Interviewer: The starting design is an 83-residue minibinder against a CDI immunity protein domain-containing protein from Bacillota.

Target: MMSFEQVIDIFGDYLALDTEMEVCKSRYGYIRVEFHGTGELPGYCSGMVCHTPKELFDLLLSDYESYLEIQRTKGCRNVTEEDKNEIAALCQSHLERWEKGNAR

Starting design: MRALVYFKDENGEPRTVEPDFTEDMSEEELLEIAREIADEYLGLEDPEIVPVRIKESDTVYFFVLADPDSNEPTVLRFTLEED

Modelled complex:
């Protein structure tokens, strides 16, 4: 069974790079904060509570995938099959670390 | 120096407030302001206030107001401005 801290460790590479979000610990679980809200309310941040390590893993994996897409396309073009394959490979690597940690 | 605090109130309405502060502007003072906003605008008597700091800024602070009944806690954005 994997802990919250082990999930954070899996995504240490991503969390060191993305400056538009943060995760923090609370007595109710880990909270993901996005520093820029939707386009209608820029500057109004949002939080989302993850009550279990699985919820945090799923959320961070989704965030990581989105981050990689933005980094590759710069928001200026559509993703290609090469982009998808490379992003999928990086996400798969993180998924394998999750699966290995839960086999213990 | 002044502080502007951006948040959504208990009805989901966007708010911006300019609280009084001492010239220290320490983290303890910011937490006190966060507690006052939680009480006055959100009806939260004793939320867990979790500081979240942007790695690249000394002038923007975030405090998450965690409570047991919400999956989407209120986030306070403090912006410290020279003026």
């Amino acid at each position: 069974m994997m802990s919250f801290e082990q999930v954070i460790d899996i995504f240490g590479d991503y969390l060191a790079l993305d400056t538009e979000m943060e995760v923090c610990k609370s007595r109710y679980g880990y909270i993901r904060v996005e520093f820029h809200g939707t386009g209608e309310l820029p500057g109004y941040c949002s939080g989302m509570v993850c009550h279990t390590p699985k919820e945090l893993f799923d959320l961070l994996l989704s965030d990581y995938e989105s981050y990689l897409e933005i980094q590759r396309t710069k928001g200026c073009r559509n993703v290609t099959e090469e982009d998808k394959n490379e992003i999928a490979a990086l996400c798969q690597s993180h998924l394998e670390r999750w699966e290995k940690g839960n086999a213990r | 120096m002044r502080a502007l605090v951006y948040f959504k109130d208990e009805n989901g309405e966007p708010r911006t407030v300019e609280p009084d502060f001492t010239e220290d502007m320490s983290e303890e003072e910011l937490l006190e302001i966060a507690r006052e906003i939680a009480d006055e605008y959100l009806g939260l008597e004793d939320p867990e206030i979790v500081p979240v700091r942007i790695k690249e800024s000394d002038t923007v602070y975030f405090f998450v107001l965690a409570d047991p009944d919400s999956n989407e806690p209120t986030v306070l954005r403090f912006t410290l401005e020279e003026d």

How does it sit?

Designer: Its sheet lies against the target's strands, with binder Val50, Val52, Phe62, Val64 and Val75 covering target Cys24, Ile31, Val33, Phe35 and Cys45. Binder Tyr6, Lys8, Pro14 and Thr16 surround target Tyr44. All structures and binding effects here are computed, not measured.

Interviewer: Binder Ile54 rests against target Phe35. Does I54K reduce binding?

Designer: No, it greatly increases predicted binding. Lysine keeps that contact and adds a salt bridge to target Glu20, so its hydrocarbon stem and charged tip probably both help. This mutant becomes the parent sequence.

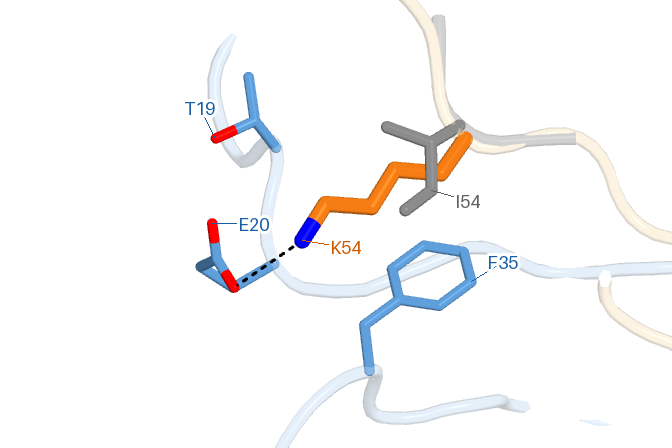
I54K beside target Thr19, Glu20 and Phe35, with the old side chain gray, the new one orange and target residues blue. Each close-up shows one of several predicted models, with close polar atoms joined by dashes; only those that persist from model to model count as bonds in the text.

Interviewer: Binder Lys8 contacts target Tyr44, Glu48 pairs with target Arg27, and Glu72 grazes target Gly47. Does K8N+E48F+E72D bind better?

Designer: No, it is predicted to bind far worse. Phe48 meets target Tyr28 instead, the binder shifts, and the cluster around target Tyr44 comes apart. Losing a hold at both sites may explain it.

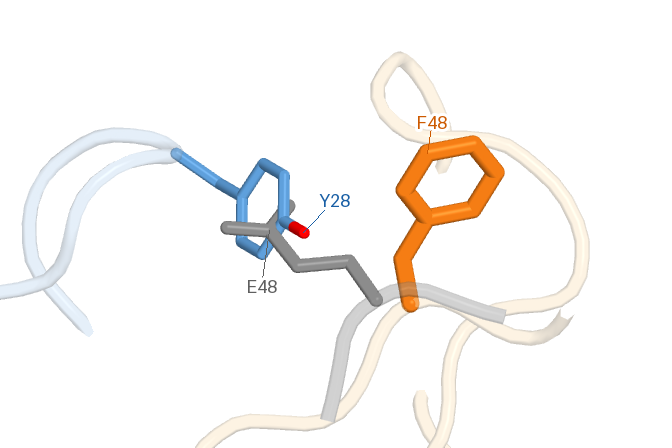
E48F near target Tyr28, with the old binder laid onto the new pose.

Interviewer: Could K8Q+E72D, changing those same contacts with target Tyr44 and Gly47, boost affinity?

Designer: No, predicted binding falls. Gln8 only skims target Tyr44, and Asp72 stays marginal. Lysine's longer stem may cover the ring better, though neither substitution is isolated.

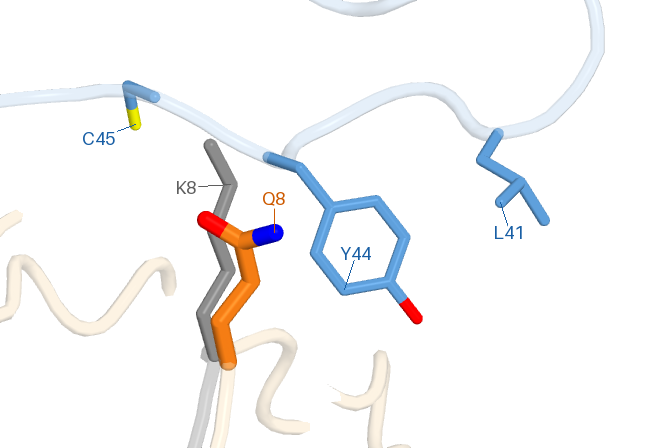
K8Q near target Leu41, Tyr44 and Cys45.

Interviewer: Binder Phe7 grazes target Tyr44, Phe62 covers target Phe35 and Cys45, and Pro68 meets target Tyr28. Is F7K+F62I+P68E favourable or unfavourable?

Designer: Unfavourable, in the prediction. Glu68 keeps its partner, but the smaller Ile62 misses target Cys45, and binder Pro14 and Thr16 release target Tyr44. These losses seem to outweigh gains such as a salt bridge from binder Asp46 to target Arg27.

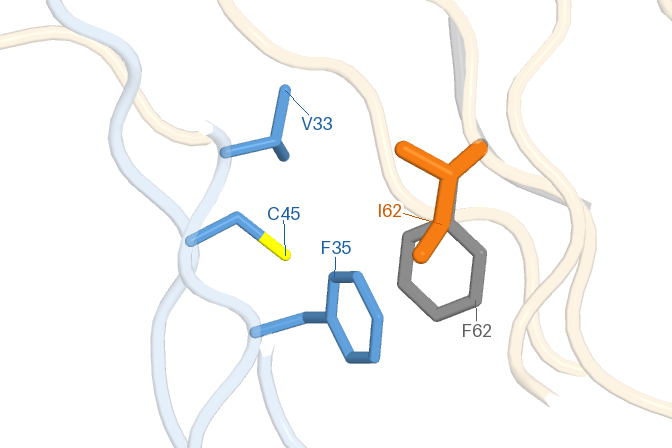
F62I near target Val33, Phe35 and Cys45.

Interviewer: The backbone of binder Arg15 hydrogen-bonds to target Tyr44, while Glu48 and Pro68 engage the target's Ser26 to Tyr28 loop. Does R15P+E48M+P68A reduce binding?

Designer: Yes, predicted binding drops sharply. Met48 lies along that loop without a salt bridge, and Ala68 gains a backbone hydrogen bond to target His51. The binder shifts and loses several contacts with target Tyr44, perhaps partly because proline suits a strand poorly.

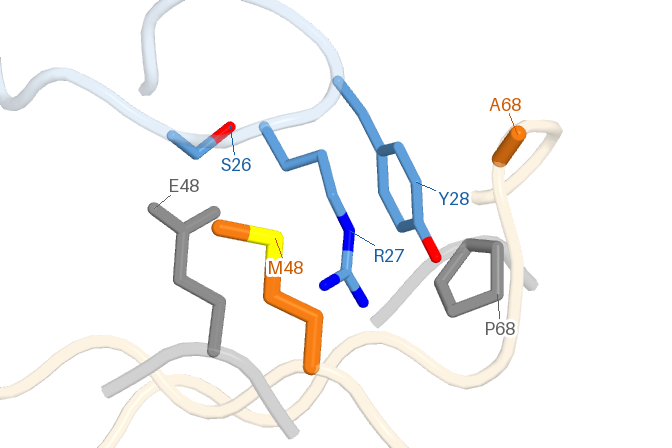
E48M+P68A near target Ser26, Arg27 and Tyr28.

Interviewer: Binder Lys8 lies against target Tyr44, and Asp67 brushes target Tyr28. Does K8M+D67F improve binding?

Designer: No, modelled binding is far worse. Met8 finds no stable contact, Phe67 remains peripheral, and binder Pro73 loses target Ile31. A long nonpolar chain may not be enough at position 8, although Phe67 could share the blame.

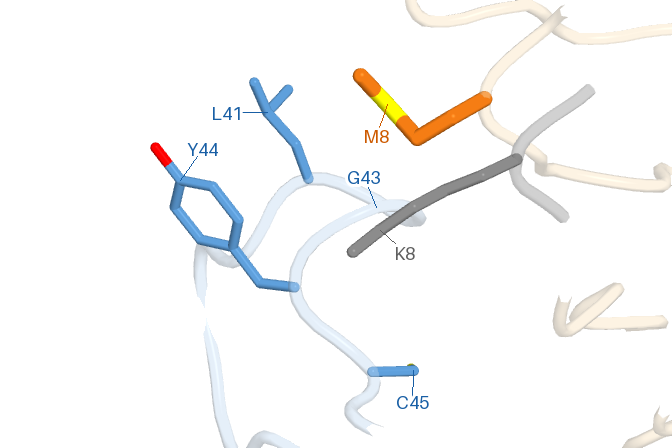
K8M near target Leu41, Gly43, Tyr44 and Cys45.

Interviewer: Binder Phe7 hardly reaches target Tyr44. Could F7W boost affinity?

Designer: No, it is expected to reduce binding. Trp7 makes no lasting contact, binder Pro14 and Thr16 lose target Tyr44, and Val75 loses target Val33. The larger ring may disturb how neighbouring strands sit.

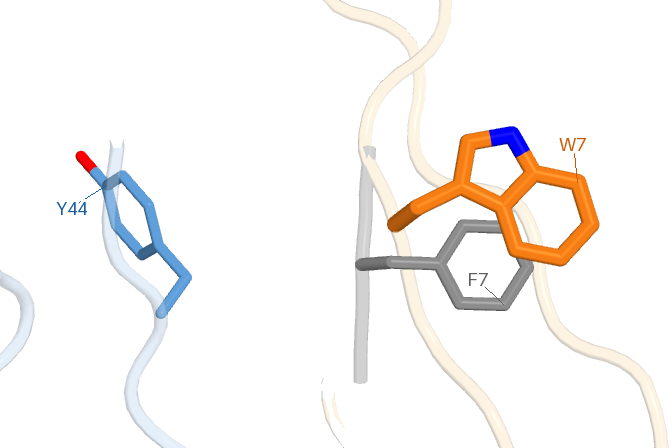
F7W near target Tyr44.

Interviewer: Binder Lys54 engages target Glu20 and Phe35, and Ala66 sits against target Tyr28. Is K54M+A66P favourable or unfavourable?

Designer: Unfavourable, as computed. Met54 keeps target Phe35 but cannot form the salt bridge, and Pro66 lets go of target Tyr28. The binder also moves, loosening its hold on target Tyr44. Both the missing charge and a proline within a strand could contribute.

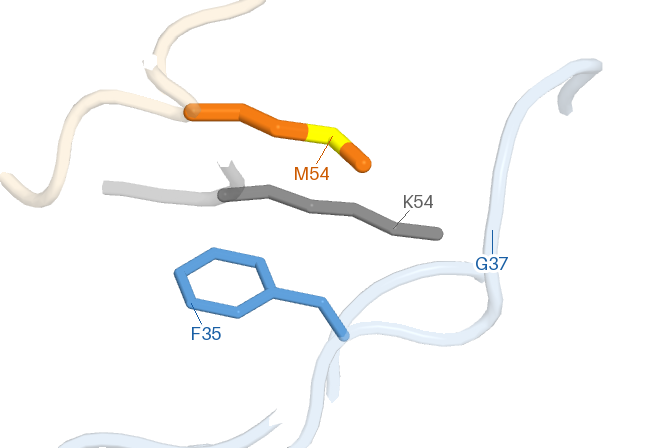
K54M near target Phe35 and Gly37, with the old binder laid onto the new pose.

Interviewer: Binder Phe7, Asp67 and Ser70 lightly touch target Tyr44, Tyr28 and Val49, respectively. Does F7W+D67F+S70K reduce binding?

Designer: Yes, by a large margin in the prediction. Trp7 loses touch, Phe67 stays marginal, Lys70 only grazes target Val49 and His51, and the binder shifts. Losses at target Tyr44 and Ile31 echo the earlier mutants containing F7W and D67F, suggesting the added bulk is poorly accommodated.

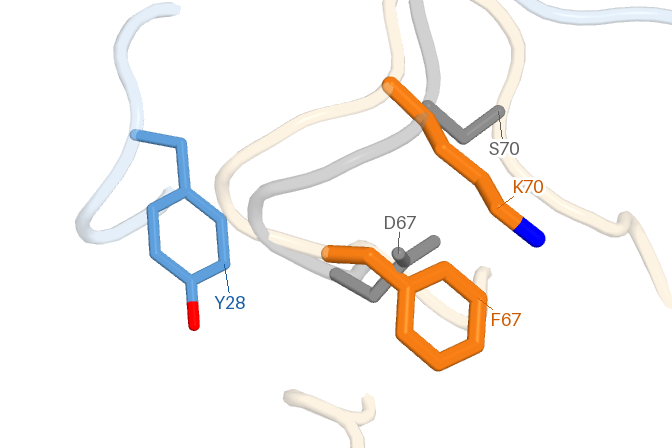
D67F+S70K near target Tyr28.

Interviewer: Binder Glu23 has no regular partner on the target, while Asp67 brushes target Tyr28 and Pro68 leans on it. Does E23A+D67A+P68E bind better?

Designer: Yes, predicted binding goes up, and this becomes the parent sequence. Glu68 still lies against target Tyr28 and adds a hydrogen bond to it through its own backbone, while neither alanine gains a contact. P68E appeared earlier without that bond, so Ala67 may help the loop settle, but no single substitution can be credited.

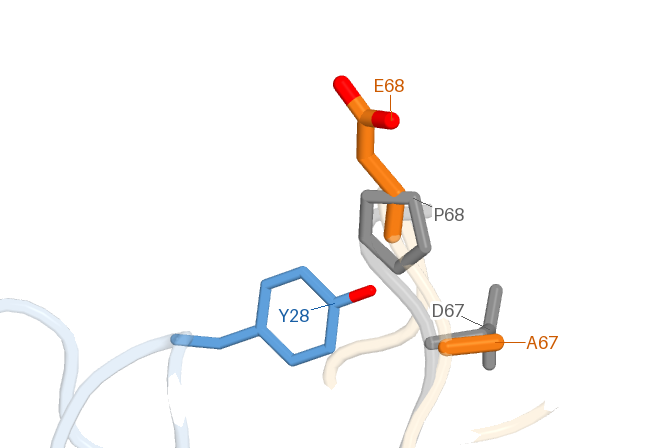
D67A+P68E near target Tyr28.

Interviewer: Binder Asn71 pairs backbones with target Val49 and hydrogen-bonds to target His51, and Glu72 skims target Gly47. Could N71K+E72R boost affinity?

Designer: No, modelled binding stays about level, and the parent sequence is kept. Lys71 preserves the backbone pairing and forms a salt bridge with target Glu55, and both new side chains reach target Met48. Those gains may be offset by losing the bond to target His51 and binder Pro73's contact with target Ile31.

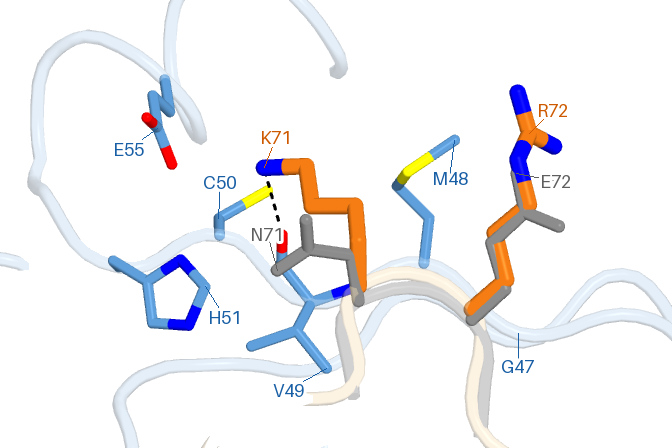
N71K+E72R near target Met48, Val49, His51 and Glu55.

Interviewer: Binder Tyr6 meets target Tyr44, Asn71 bonds to target Val49 and His51, and Val75 covers target Val33 and Cys45. Is Y6V+N71V+V75I favourable or unfavourable?

Designer: It is predicted to be strongly unfavourable. Val6 and Ile75 keep their partners, with Ile75 adding target Ser46, but Val71 retains only the backbone bond. Binder Thr16 loses its hydrogen bond to target Tyr44, and binder Lys55 leaves target Ala16. The lost hydrogen bonds may matter, though the contacts only partly explain so large a drop.

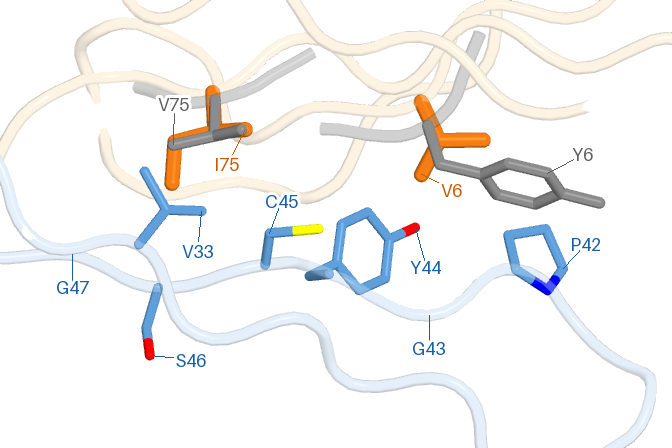
Y6V+V75I near target Val33, Tyr44, Cys45 and Ser46.

Interviewer: Binder Tyr61 makes no lasting contact with the target, and Ser70 just reaches target Val49. Does Y61H+S70V reduce binding?

Designer: No, it increases predicted binding, and both substitutions join the parent sequence. His61 still has no stable partner, and Val70 only brushes target Val49, so the contacts do not explain the gain.

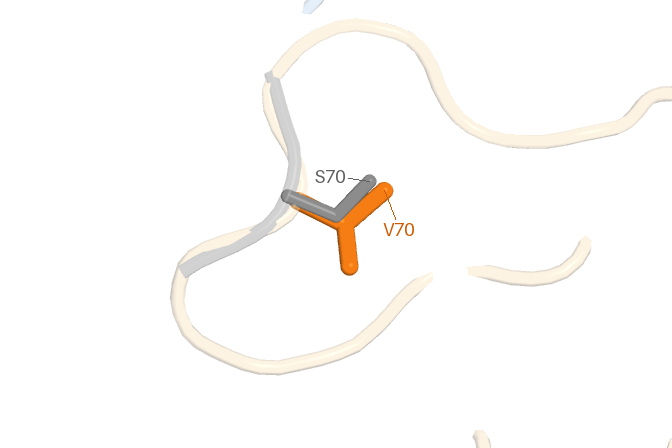
S70V, with no target residue close enough to be drawn.

Interviewer: Binder Lys54 holds target Glu20 and Phe35, and Ala66 meets target Tyr28. Binder Lys55 pairs with target Glu22, rests on target Ala16 and Thr19, and hydrogen-bonds to the backbone of target Leu15 and Asp18. Does K54R+K55P+A66L bind better?

Designer: No, computed binding is far worse. Arg54 keeps both partners and adds a bond to target Thr19's backbone, and Leu66 extends to target Ile31. But Pro55 makes none of lysine's contacts, which is probably a major cost. The bulkier leucine may also contribute, since binder Glu48 and Val50 lose contacts nearby.

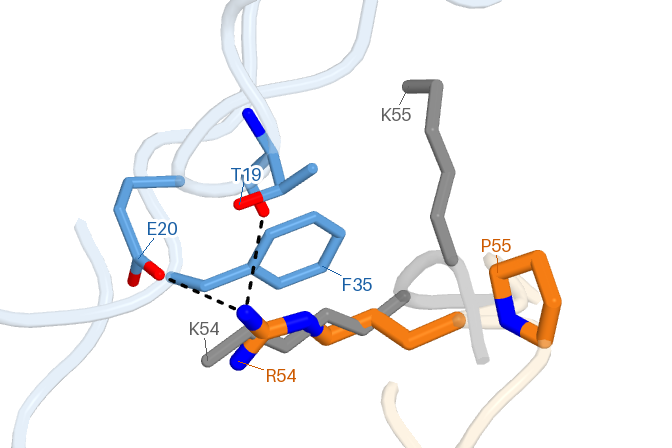
K54R+K55P near target Thr19, Glu20 and Phe35, with the old binder laid onto the new pose.

Interviewer: Besides that network at binder Lys55, Val64 touches target Ile31, and Pro73 covers target Ile31 and Gly47 to Val49. Could K55E+V64A+P73M boost affinity?

Designer: No, it is expected to weaken binding greatly. Glu55 loses the whole network, plausibly repelled by the acidic target residues there, and binder Lys54 loses its salt bridge too. Ala64 hardly reaches target Ile31. Met73 gains a backbone bond with target Gly47, and binder Asp46 engages target Arg27 and Tyr28, but these seem too little to compensate.

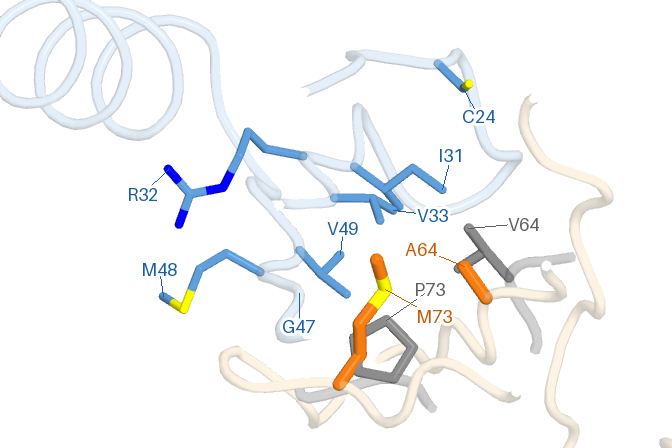
V64A+P73M near target Ile31, Val33, Gly47 and Val49.

Interviewer: Binder Tyr6 rests on target Tyr44 and Ala66 on target Tyr28, while Arg77 hydrogen-bonds to target Gly43's backbone. Is Y6R+A66L+R77S favourable or unfavourable?

Designer: Very unfavourable, as modelled. Arg6 lies against target Gly43 and Tyr44, but Ser77 appears too short to keep the hydrogen bond. Leu66 again reaches target Ile31, and this time binder Pro73 loses it. Both mutants with Leu66 fare badly, which hints at crowding without isolating it.

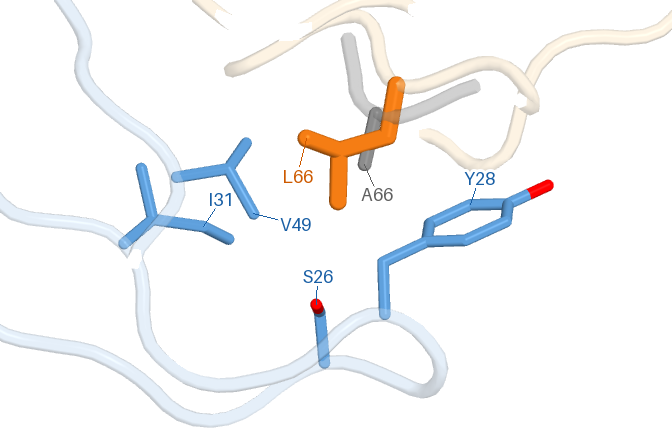
A66L near target Ser26, Tyr28, Ile31 and Val49.

Interviewer: Binder Tyr6 contacts target Tyr44, Glu48 lies along target Ser26 and bonds to target Arg27's backbone, and Val75 covers target Val33 and Cys45. Does Y6G+E48L+V75P reduce binding?

Designer: Yes, predicted binding falls steeply. Gly6 loses contact, Leu48 touches target Arg27 and Tyr28 without the hydrogen bond, and Pro75 only skims the surface. The binder moves, and its Lys8 and Pro14 release target Tyr44. Glycine and proline both tend to destabilise strands, so the sheet itself may suffer.

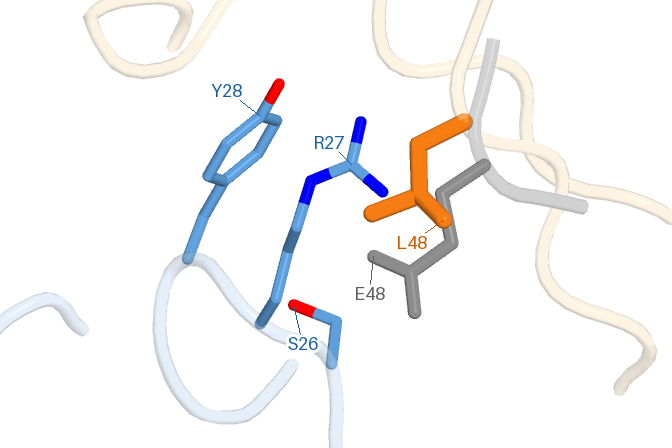
E48L near target Ser26, Arg27 and Tyr28.

Interviewer: Binder Arg15 now grazes target Tyr44, Ala67 grazes target Tyr28, and Glu68 rests on that same residue and bonds to it. Does R15K+A67V+E68T improve binding?

Designer: No, it is predicted to bind far worse. Val67 presses against target Tyr28 and Ile31, but Thr68 loses the hydrogen bond and Lys15 has no stable partner. The binder repositions, taking its Tyr6 and Lys8 off target Tyr44. Two adjacent branched side chains may reshape the loop enough to disturb that site.

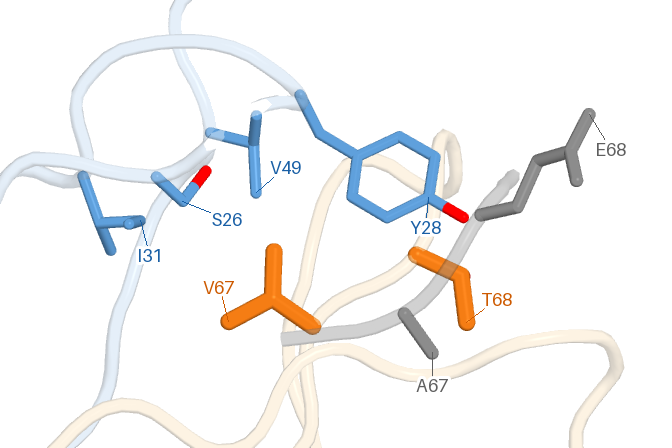
A67V+E68T near target Ser26, Tyr28, Ile31 and Val49.

Interviewer: Which design comes out best overall?

Designer: The parent sequence carrying E23A+I54K+Y61H+D67A+P68E+S70V. It is predicted to bind far better than the starting design, and its interface is modelled with confidence.

Final design: MRALVYFKDENGEPRTVEPDFTADMSEEELLEIAREIADEYLGLEDPEIVPVRKKESDTVHFFVLAAEDVNEPTVLRFTLEED

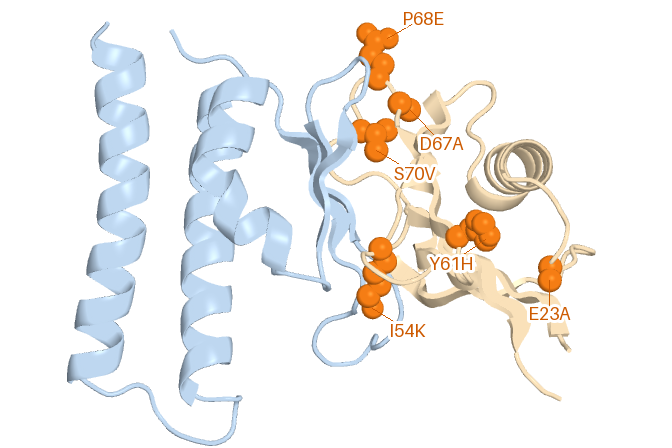
The whole final complex, with the target pale blue, the binder pale orange and side chains that differ from the start as orange spheres.

Interviewer: What does this target want from a binder?

Designer: The predictions favour a nonpolar centre, with binder Val50, Val52, Phe62, Val64, Pro73 and Val75 covering the target's sheet. Beside it they favour positive charge, with binder Lys54 facing target Glu20 and Lys55 facing target Glu22. Lys54 is the only gain traced to a single substitution.

Target Tyr44 is best enclosed by binder Tyr6, Lys8, Pro14 and Thr16, with the long Arg77 reaching target Gly43. At the target's Ser26 to Tyr28 loop, the favoured binder has a hydrogen-bonding Glu48, small residues at 66 and 67, and a backbone bond from Glu68. Binder position 71 pairs backbones with target Val49.

The predictions argue against proline or glycine substitutions in the strands, bulkier residues at binder positions 7, 66 and 67, smaller ones at 62 and 64, and removing the lysines at 8, 54 and 55. Apart from F7W and the value of Lys54, these warnings rest on combined substitutions, so each is tentative on its own.